# Antibody variants against a helix-turn-helix domain-containing protein

The target is a helix-turn-helix domain-containing protein from Gammaproteobacteria, possibly a single domain of it: MIQYIKLNNTNQIQINDSGKGVYYALIWFWKGRKTKISYGELSDKSGVSDHGIRFWLRALRNIGVIDIDDESHYLSFTLKHIERDNVEFIYSNF

The starting antibody Fv, numbered sequentially along its heavy (H:) and light (L:) chains, with target residues left unprefixed: VH: EVQLVQSGAEVKKPGESLKISCKGSGYTFTNYLIGWVRQMPGKGLEWMGMINPSNSQTRYSPSFQGQVTISADKSITTAYLQWSSLKASDTAMYYCARVLNVEWTYHFDPWGQGTLVTVSS VL: DIVMTQTPLSSPVTLGQPASISCRSSQSPKSWWAPLFYSWLQQRPGQPPRLLIYKGSDRASGVPDRFSGSGAGTDFTLKISRVEAEDVGVYYCMQTYQGPYTFGGGTKVEIK

Modelled complex:
């Protein structure tokens, strides 16, 4: 089953368990008030490789779900979905 | 206040058609799904299916596929559950619920008050 | 289909004492985020179901803090720390990980 994420009138992106893992890990850090994290920390929490993390962070940023400041081995992020009514989490055929 | 108000109790005979309704208010109807749940007398809960009112697309439990039709009229913020030919085994309480999609997790809140359907010869 | 097995079937409880309701899913994702797909509902006598807990542990609006949800893997628990008379009813777990969405068989909480 193909699942998607969409923000407002942006193009949707397909998301699999790896992408959801990255997203849920970002939520976990955000709720813990830790918005500057290492790629290693995100990899450990998401269960996703460093290459997969970079792919999913780019995808989520490009559709506007997160804002990222990427510096060397660290990233600082803001989750925009908490402040928006228009983020859609779409299942295939729905 | 978010509310789902269902149509009243129905007493029917086998073979008759029936369409029950679920009217939403207090929220943007097309932003959320509507789900239907059956509870047979003295039994637990069974998910029947759901509809996206914005595009009228439906998803049915395999147990109910072909046995009921779920529909919506977004212009009057109303979802429907209907049978073309009722059976005595359709005797149950039927609930609608608003379905929220929170990060690919669905949860059902609020629930309508229920519509009791009694089908007897 | 994911089968949700709920225990006990009935839980008679003395007022002010705790209650614990267990639910096991026949399958679940192996990730730490698996509990996000599980909810708990309360159905008081003669009333519709009411959402208590969603995403495994989040209380719905207006739900008192004596209700808590927890879980890992395929095993999920609803706890009522101090049962009150208004807590009488049937409690259901529900999964929304994979369609068709399914409920546990229910646990009747009653005052003895």
């Amino acid at each position: 089953m193909i699942q998607y994420i969409k923000l407002n009138n942006t193009n949707q992106i397909q998301i699999n368990d790896s992408g959801k893992g990255v997203y849920y890990a970002l939520i976990w850090f955000w709720k813990g008030r830790k918005t500057k994290i290492s790629y290693g920390e995100l990899s450990d929490k998401s269960g996703v490789s460093d290459h997969g993390i970079r792919f999913w962070l780019r995808a989520l940023r490009n559709i506007g779900v997160i804002d990222i400041d990427d510096e060397s081995h660290y990233l600082s992020f803001t989750l925009k979905h908490i402040e928006r009514d228009n983020v859609e989490f779409i299942y295939s055929n729905f | 206040e978010v509310q789902l108000v269902q149509s009243g109790a129905e007493v029917k005979k086998p073979g008759e058609s029936l369409k029950i309704s679920c009217k939403g208010s207090g929220y943007t109807f097309t932003n959320y799904l509507i789900g239907w749940v059956r509870q047979m007398p003295g039994k637990g809960l069974e998910w029947m299916g759901m509809i996206n009112p914005s595009n009228s697309q439906t998803r049915y439990s395999p147990s109910f596929q072909g046995q009921v039709t779920i529909s919506a009229d977004k212009s009057i913020t109303t979802a429907y559950l209907q049978w073309s030919s009722l059976k005595a085994s359709d005797t149950a309480m039927y609930y609608c619920a608003r379905v929220l999609n929170v990060e690919w997790t669905y949860h059902f809140d609020p629930w309508g008050q229920g519509t009791l359907v009694t089908v007897s010869s | 289909d994911i089968v949700m097995t709920q225990t006990p079937l009935s839980s008679p409880v003395t007022l002010g004492q705790p209650a614990s309701i267990s639910c096991r899913s026949s399958q679940s994702p192996k990730s730490w985020w698996a509990p996000l797909f599980y909810s708990w509902l309360q159905q008081r006598p003669g009333q519709p179901p009411r959402l208590l807990i969603y995403k495994g542990s989040d209380r719905a609006s207006g739900v008192p803090d004596r209700f808590s949800g927890s879980g890992a893997g395929t095993d999920f628990t609803l706890k009522i720390s101090r049962v009150e008379a208004e807590d009488v009813g049937v409690y259901y777990c529900m999964q929304t990980y994979q369609g068709p969405y399914t409920f546990g068989g229910g646990t009747k909480v009653e005052i003895k």

All structures and outcomes below are computed predictions, plausible but not verified by measurement.

## Variant 1

This variant puts valine in place of H:Glu103, glycine in place of H:Trp104 and tyrosine in place of L:Trp33. Originally, H:Glu103 hydrogen-bonds to Tyr23, H:Trp104 covers a broad patch including Ile5, Tyr23, Tyr24 and Phe89, and L:Trp33 touches Asp17 and Tyr24.

The predicted effect on binding is negative, so the starting design remains the incumbent. No reliable pose emerges, and the loss cannot be assigned to any one swap.

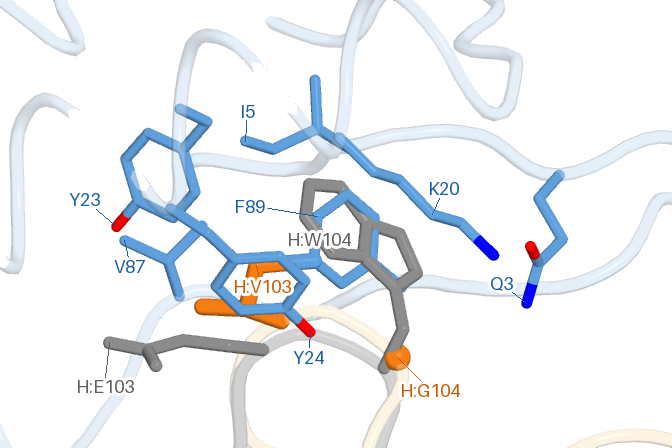
Glycine at H:104 and valine at H:103 near Tyr23, Tyr24 and Phe89, with old side chains gray, new ones orange and target residues blue. These views use one predicted model apiece and draw its polar contacts as dashes; only those that persist from model to model count as bonds in the text.

## Variant 2

The swaps are glutamine in place of H:Arg59, glycine in place of H:Trp104 and arginine in place of H:Tyr106. H:Arg59 touches Met1 and Phe94, H:Trp104 covers its largely aromatic patch, and H:Tyr106 rests on Tyr91.

In short, binding is likely better, and all three swaps enter the incumbent. The pose shifts: H:Gly104 forms a backbone-to-backbone hydrogen bond with Val87, and H:Asn101 moves its hydrogen bond from the backbone of Phe89 to that of Val87. H:Glu103 trades packing against Tyr23 and Phe89 for a salt bridge with Lys31. H:Gln59 keeps Phe94, while H:Arg106 only grazes the target. Losing the bulky ring may let the loop approach the target backbone, although no swap is isolated.

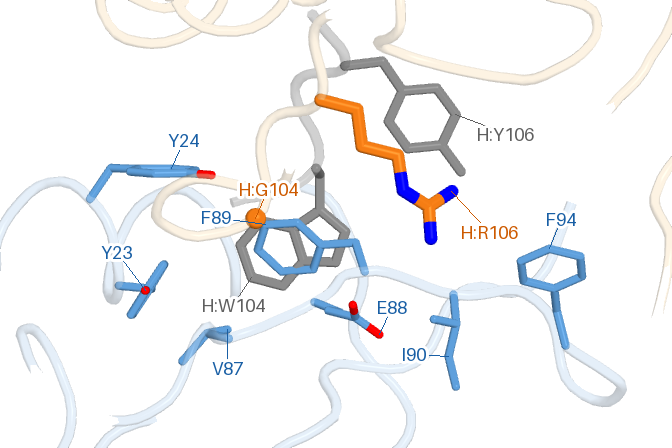
Glycine at H:104 and arginine at H:106, with Val87, Glu88 and Phe89.

## Variant 3

Valine goes in place of H:Glu103, which pairs with Lys31, touches Ile27 and bonds through its backbone to Tyr24.

The result is a predicted loss of affinity, and the incumbent stays. Valine keeps the backbone bond and Ile27 and also reaches Ile82, but it cannot form a salt bridge. The charge pair appears to be worth more than the added hydrophobic contact.

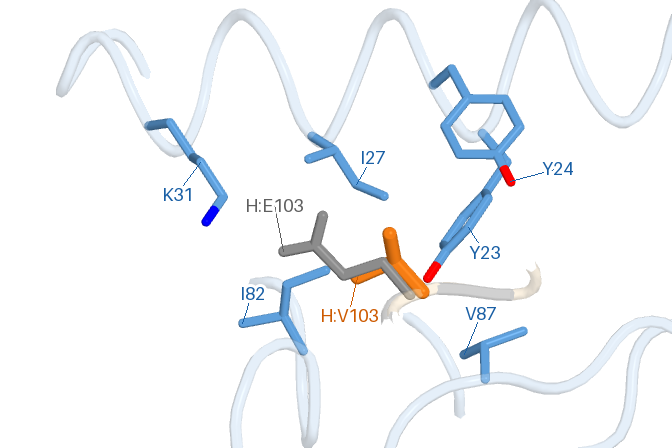
Valine at H:103, with Tyr24, Ile27, Lys31 and Ile82.

## Variant 4

This variant has histidine in place of H:Leu33, tyrosine in place of L:Trp32 and isoleucine in place of L:Tyr97. H:Leu33 touches Phe94, L:Trp32 lies against Tyr24, Trp28 and Lys45, and L:Tyr97 hydrogen-bonds to Asp17.

The expectation is that binding weakens greatly, and the swaps are dropped. The Fv cannot be placed with confidence. Disturbing several separate contact sites at once may be responsible.

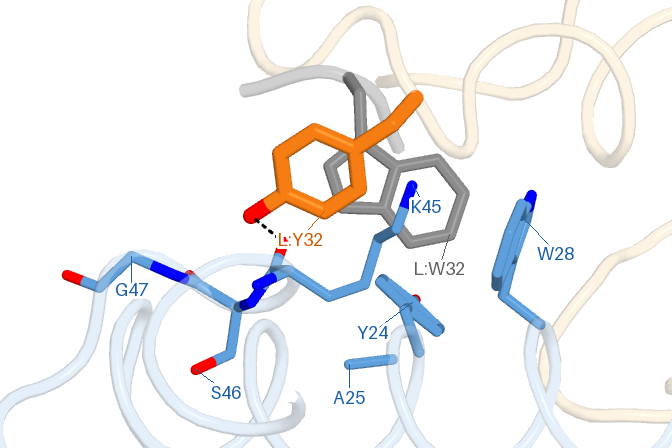
Tyrosine at L:32, with Tyr24, Trp28 and Lys45.

## Variant 5

The swaps are phenylalanine in place of H:Leu33, aspartate in place of H:Asn101 and isoleucine in place of L:Leu36. The leucines touch Phe94 and Tyr24, respectively, while H:Asn101 bonds to the Val87 backbone and contacts Glu88.

These changes leave a much weaker predicted binder, and the incumbent holds. The pose is uncertain. Aspartate lacks asparagine's side-chain hydrogen-bond donor and could repel Glu88, but its share of the loss is unknown.

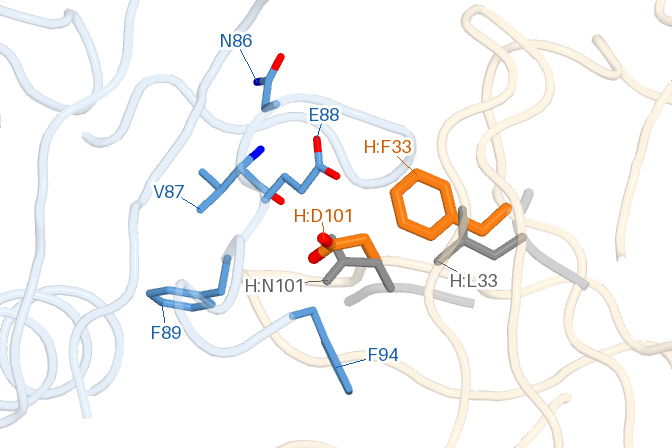
Aspartate at H:101 and phenylalanine at H:33, with Val87, Glu88 and Phe94.

## Variant 6

Histidine goes in place of H:Gln57, which only brushes Phe94.

The computed effect on binding is about neutral, and glutamine is retained. Histidine rests against Phe94 and hydrogen-bonds to the Asn93 backbone. The contacts do not explain why this brings no benefit.

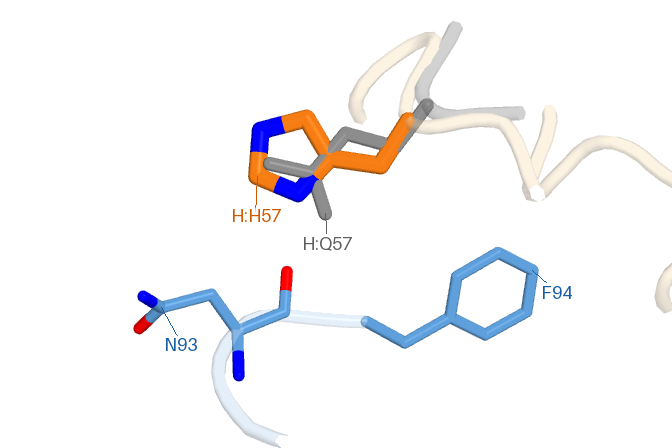
Histidine at H:57, with Asn93 and Phe94.

## Variant 7

This variant carries methionine in place of H:Leu33, arginine in place of H:Asn52 and leucine in place of H:Gly104. H:Leu33 contacts Phe94, H:Asn52 grazes it, and H:Gly104 pairs with the Val87 backbone.

In brief, binding is likely worse, and nothing is carried forward. H:Met33 loses Phe94, and H:Arg52 forms a salt bridge with Glu88 but sits near the like charge of Lys6. H:Leu104 packs among Ile5, Tyr23 and Phe89, and its backbone bonds to Tyr24 instead of Val87. The new contacts apparently fail to repay those lost.

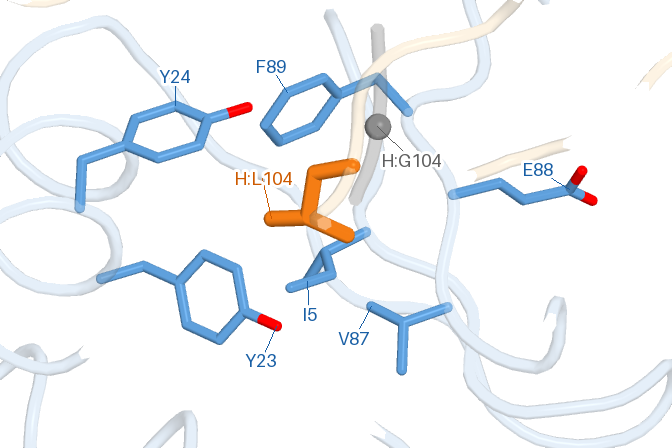
Leucine at H:104, with Ile5, Tyr23, Val87 and Phe89.

## Variant 8

Arginine goes in place of L:Trp32, which lies against Tyr24, Trp28 and Lys45 and hydrogen-bonds to the Lys45 backbone.

This swap gives a large predicted loss of affinity and is discarded. No dependable pose is found. The site probably favors a broad aromatic ring, and a positive charge may be poorly tolerated beside Lys45.

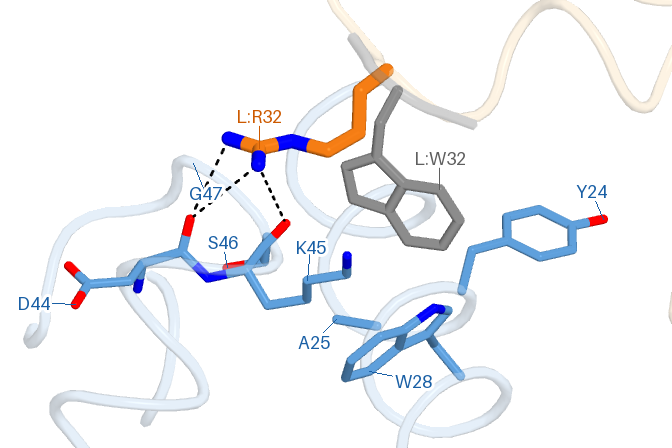
Arginine at L:32, with Tyr24, Trp28 and Lys45.

## Variant 9

The swaps are proline in place of H:Gly104, glycine in place of H:Arg106 and serine in place of L:Pro29. H:Gly104 bonds to the Val87 backbone, H:Arg106 skims Glu88 to Ile90 and Phe94, and L:Pro29 just reaches Asp17.

The combination is expected to weaken binding sharply, so the incumbent stands. The bound arrangement is unresolved. Proline restricts the backbone and has no amide hydrogen, which could disrupt pairing with Val87, though the other swaps may also alter loop shape.

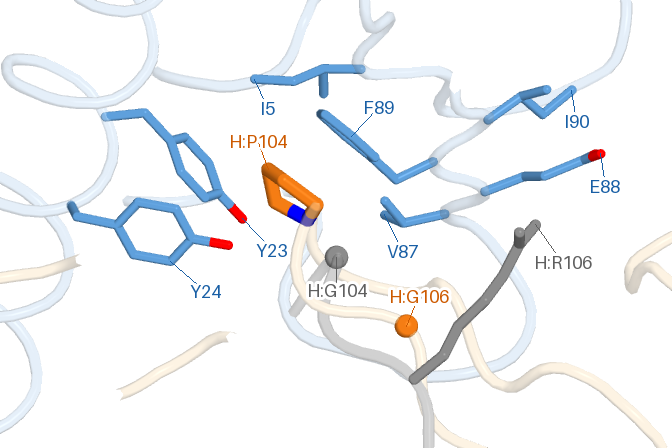
Proline at H:104 and glycine at H:106, with Val87, Glu88 and Phe89.

## Variant 10

Isoleucine goes in place of L:Tyr97, a hydrogen-bond partner of Asp17.

The swap leaves the Fv a weaker predicted binder and is not kept. Isoleucine makes only marginal contact with Tyr91. Nearby, L:Trp32 exchanges Trp28 for Ala25, and L:Trp33 loses Gly21. The tyrosine hydroxyl probably both engages Asp17 and helps seat the light chain.

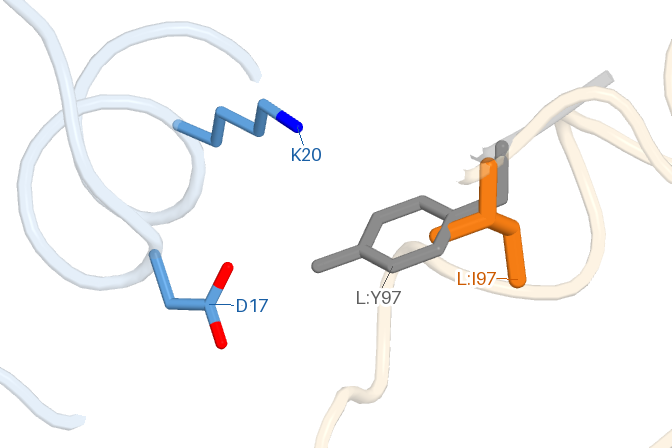
Isoleucine at L:97, with Asp17 and Lys20.

## Variant 11

This variant has serine in place of H:Leu33, isoleucine in place of L:Leu36 and phenylalanine in place of L:Tyr97. The outgoing residues contact Phe94, Tyr24 and Asp17, respectively.

The modelled effect on binding is negative, and the incumbent is unchanged. H:Ser33 makes no consistent contact, L:Ile36 still meets Tyr24, and L:Phe97 bonds through its backbone to Gln3. H:Arg106 gains a bond to the Phe89 backbone. Losing the Asp17 bond and some packing on Phe94 plausibly outweighs these additions.

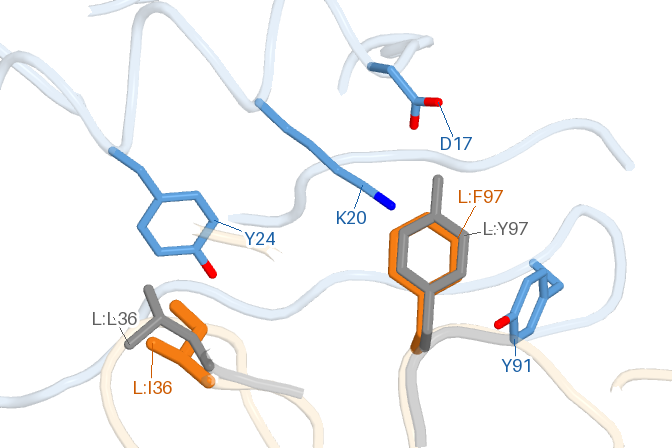
Phenylalanine at L:97 and isoleucine at L:36, with Asp17, Tyr24 and Tyr91.

## Variant 12

The swaps are glutamate in place of H:Gln57, valine in place of H:Glu103 and arginine in place of L:Leu36. H:Gln57 brushes Phe94, H:Glu103 pairs with Lys31, and L:Leu36 rests on Tyr24.

The short version is that binding is likely far worse, and none is adopted. H:Glu57 grazes Lys6 and Phe94, H:Val103 contacts Tyr23 and Ile27 without the salt bridge, and L:Arg36 stays on Tyr24. The drop exceeds that for valine alone, suggesting that one or both new charged residues add a cost.

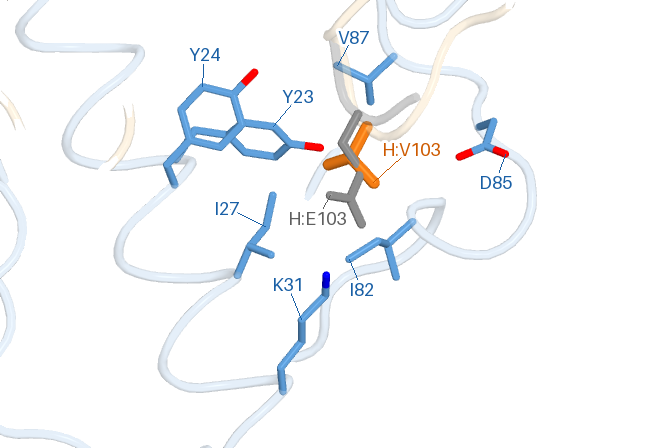
Valine at H:103, with Tyr23, Ile27 and Lys31.

## Variant 13

Leucine goes in place of L:Gly99, which scarcely reaches Met1 and Tyr91.

The result is a large predicted gain in affinity, and this variant becomes the incumbent. Leucine packs against both residues, and its backbone hydrogen-bonds to Tyr91. H:Gln57 also settles against Asn93 and Phe94. The hydrophobic side chain probably fills space that glycine leaves empty, steadying contact with the target's terminal segments.

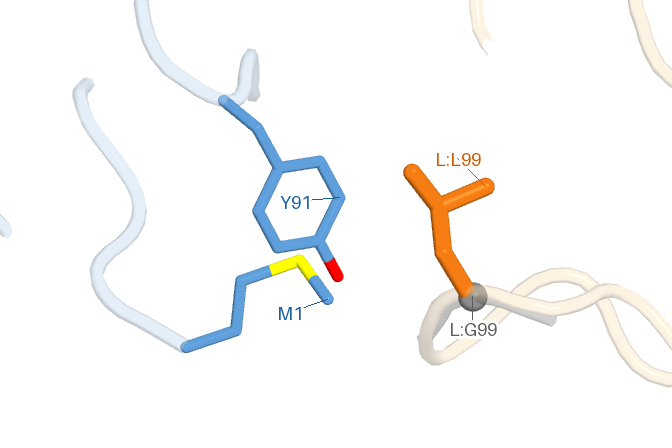
Leucine at L:99, with Met1 and Tyr91.

## Variant 14

This variant carries aspartate in place of H:Ile51, glycine in place of H:Arg106 and tyrosine in place of L:Phe37. Both heavy-chain residues skim Phe94, H:Arg106 also brushes Glu88 to Ile90, and L:Phe37 contacts Tyr24 and Phe89.

Binding is expected to weaken greatly, and the incumbent stays. H:Asp51 remains marginal, H:Gly106 has no stable contact, and L:Tyr37 hydrogen-bonds to Tyr24 but loses Phe89. The bonds from H:Asn101 to Val87 and from L:Leu99 to Tyr91 disappear, so the cost may partly lie beyond the swapped positions.

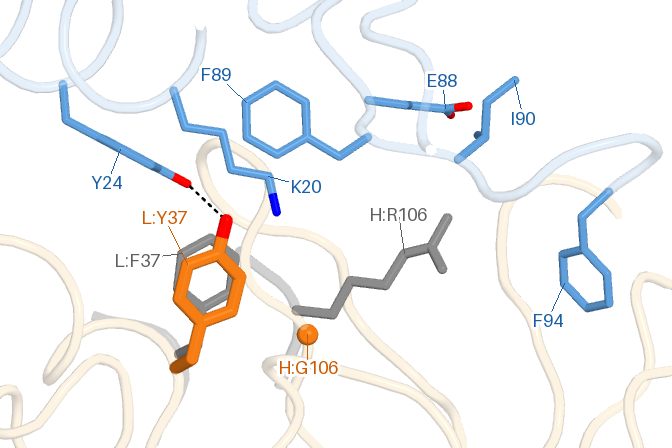
Tyrosine at L:37 and glycine at H:106, with Tyr24, Glu88 and Phe89.

## Variant 15

The swaps are arginine in place of H:Glu103, leucine in place of H:Gly104 and lysine in place of L:Tyr97. The outgoing residues make polar links to Lys31, the Val87 backbone and Asp17, respectively.

They leave a far weaker predicted binder and are set aside. No trustworthy pose results. Charge reversal beside Lys31 is a plausible contributor, but all three links are at risk together.

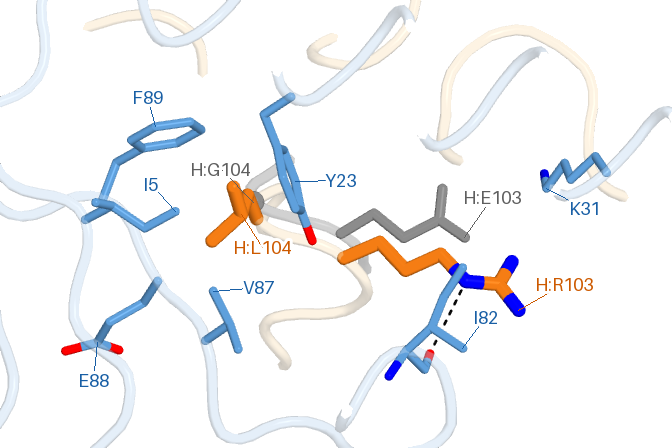
Arginine at H:103 and leucine at H:104, with Lys31, Val87 and Phe89.

## Variant 16

This variant has isoleucine in place of H:Thr58, glutamine in place of H:Asn101 and tyrosine in place of L:Trp33. H:Thr58 grazes Phe94, H:Asn101 bonds to the Val87 backbone, and L:Trp33 lies along Asp17, Lys20, Gly21 and Tyr24.

The predicted effect on binding is strongly negative, and the incumbent holds. H:Ile58 stays peripheral, and H:Gln101 touches Glu88 but loses the Val87 bond. L:Tyr33 and L:Ser31 gain bonds to Asp17, while L:Trp32 leaves Trp28 and L:Leu99 loses its Tyr91 bond. The new hydrogen bonds seem unable to offset these disruptions.

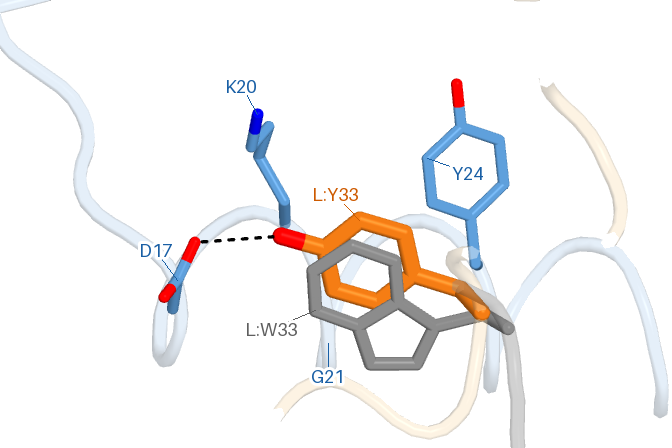
Tyrosine at L:33, with Asp17, Lys20, Gly21 and Tyr24.

## Variant 17

Tryptophan goes in place of L:Leu36, which rests on Tyr24.

In short, binding is likely much worse, and leucine is retained. Tryptophan still contacts Tyr24, but L:Trp33 loses Asp17 and H:Gln57 loses Asn93. The larger ring may nudge the Fv out of position, although these modest changes do not fully explain so large a drop.

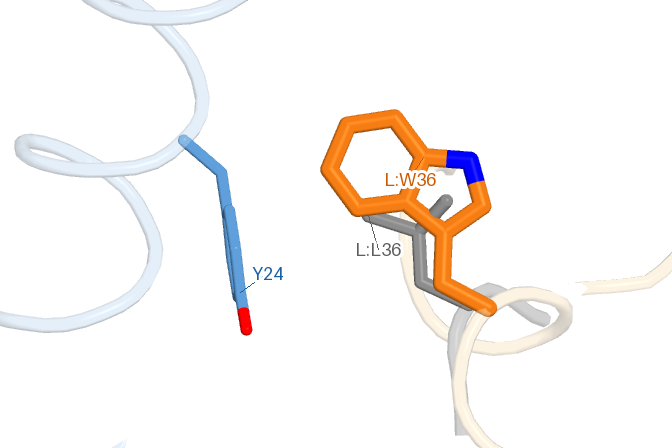
Tryptophan at L:36, with Tyr24.

## Variant 18

Tyrosine goes in place of H:Gln59, which contacts Phe94.

The swap yields a predicted loss of affinity and is not adopted. Tyrosine also meets Phe94, but H:Leu33, H:Met50 and H:Asn52 all lose it. The new ring probably displaces Phe94 from the cradle these residues share.

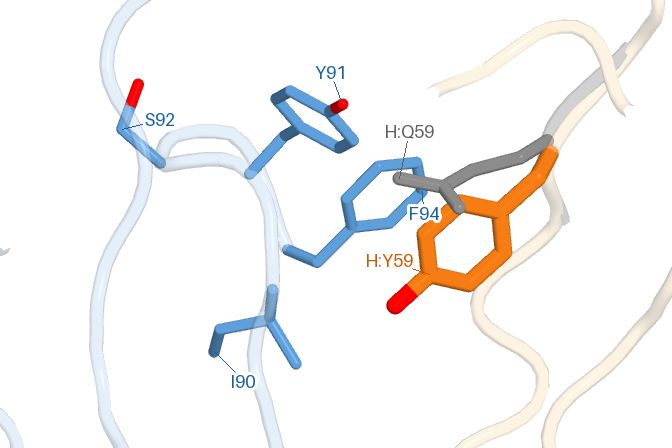
Tyrosine at H:59, with Tyr91, Ser92 and Phe94.

## The best design

Variant 13 ranks highest, with predicted binding far better than that of the starting Fv. It carries glutamine in place of H:Arg59, glycine in place of H:Trp104, arginine in place of H:Tyr106 and leucine in place of L:Gly99. Its interface is modelled with confidence.

Its sequence: VH: EVQLVQSGAEVKKPGESLKISCKGSGYTFTNYLIGWVRQMPGKGLEWMGMINPSNSQTQYSPSFQGQVTISADKSITTAYLQWSSLKASDTAMYYCARVLNVEGTRHFDPWGQGTLVTVSS VL: DIVMTQTPLSSPVTLGQPASISCRSSQSPKSWWAPLFYSWLQQRPGQPPRLLIYKGSDRASGVPDRFSGSGAGTDFTLKISRVEAEDVGVYYCMQTYQLPYTFGGGTKVEIK

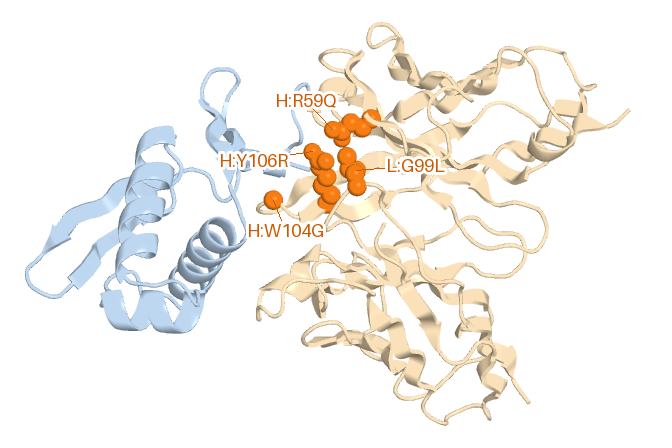
The whole final complex, with the target pale blue, the binder pale orange and side chains that differ from the start as orange spheres.

## What the predictions favor

Along the target's helical face, the predictions favor a large aromatic at L:32 against Tyr24, Trp28 and Lys45, tyrosine at L:97 to hydrogen-bond with Asp17, and glutamate at H:103 opposite Lys31. Beside Met1 and Tyr91, they favor hydrophobic leucine at L:99. Each preference is supported by a single swap. L:Trp33, L:Leu36 and L:Phe37 complete the packing around Tyr24.

At the Val87 backbone, the favored arrangement uses asparagine at H:101 and glycine at H:104, though this evidence comes only from combined swaps. Phe94 is best held jointly by the moderately sized H:Leu33, H:Met50, H:Asn52, H:Gln57 and H:Gln59.

The predictions disfavor removing the charge at H:103, losing the hydroxyl at L:97, placing arginine at L:32 and adding bulky rings at L:36 or H:59. Against this target, an added contact is seldom predicted to help when it displaces an established one.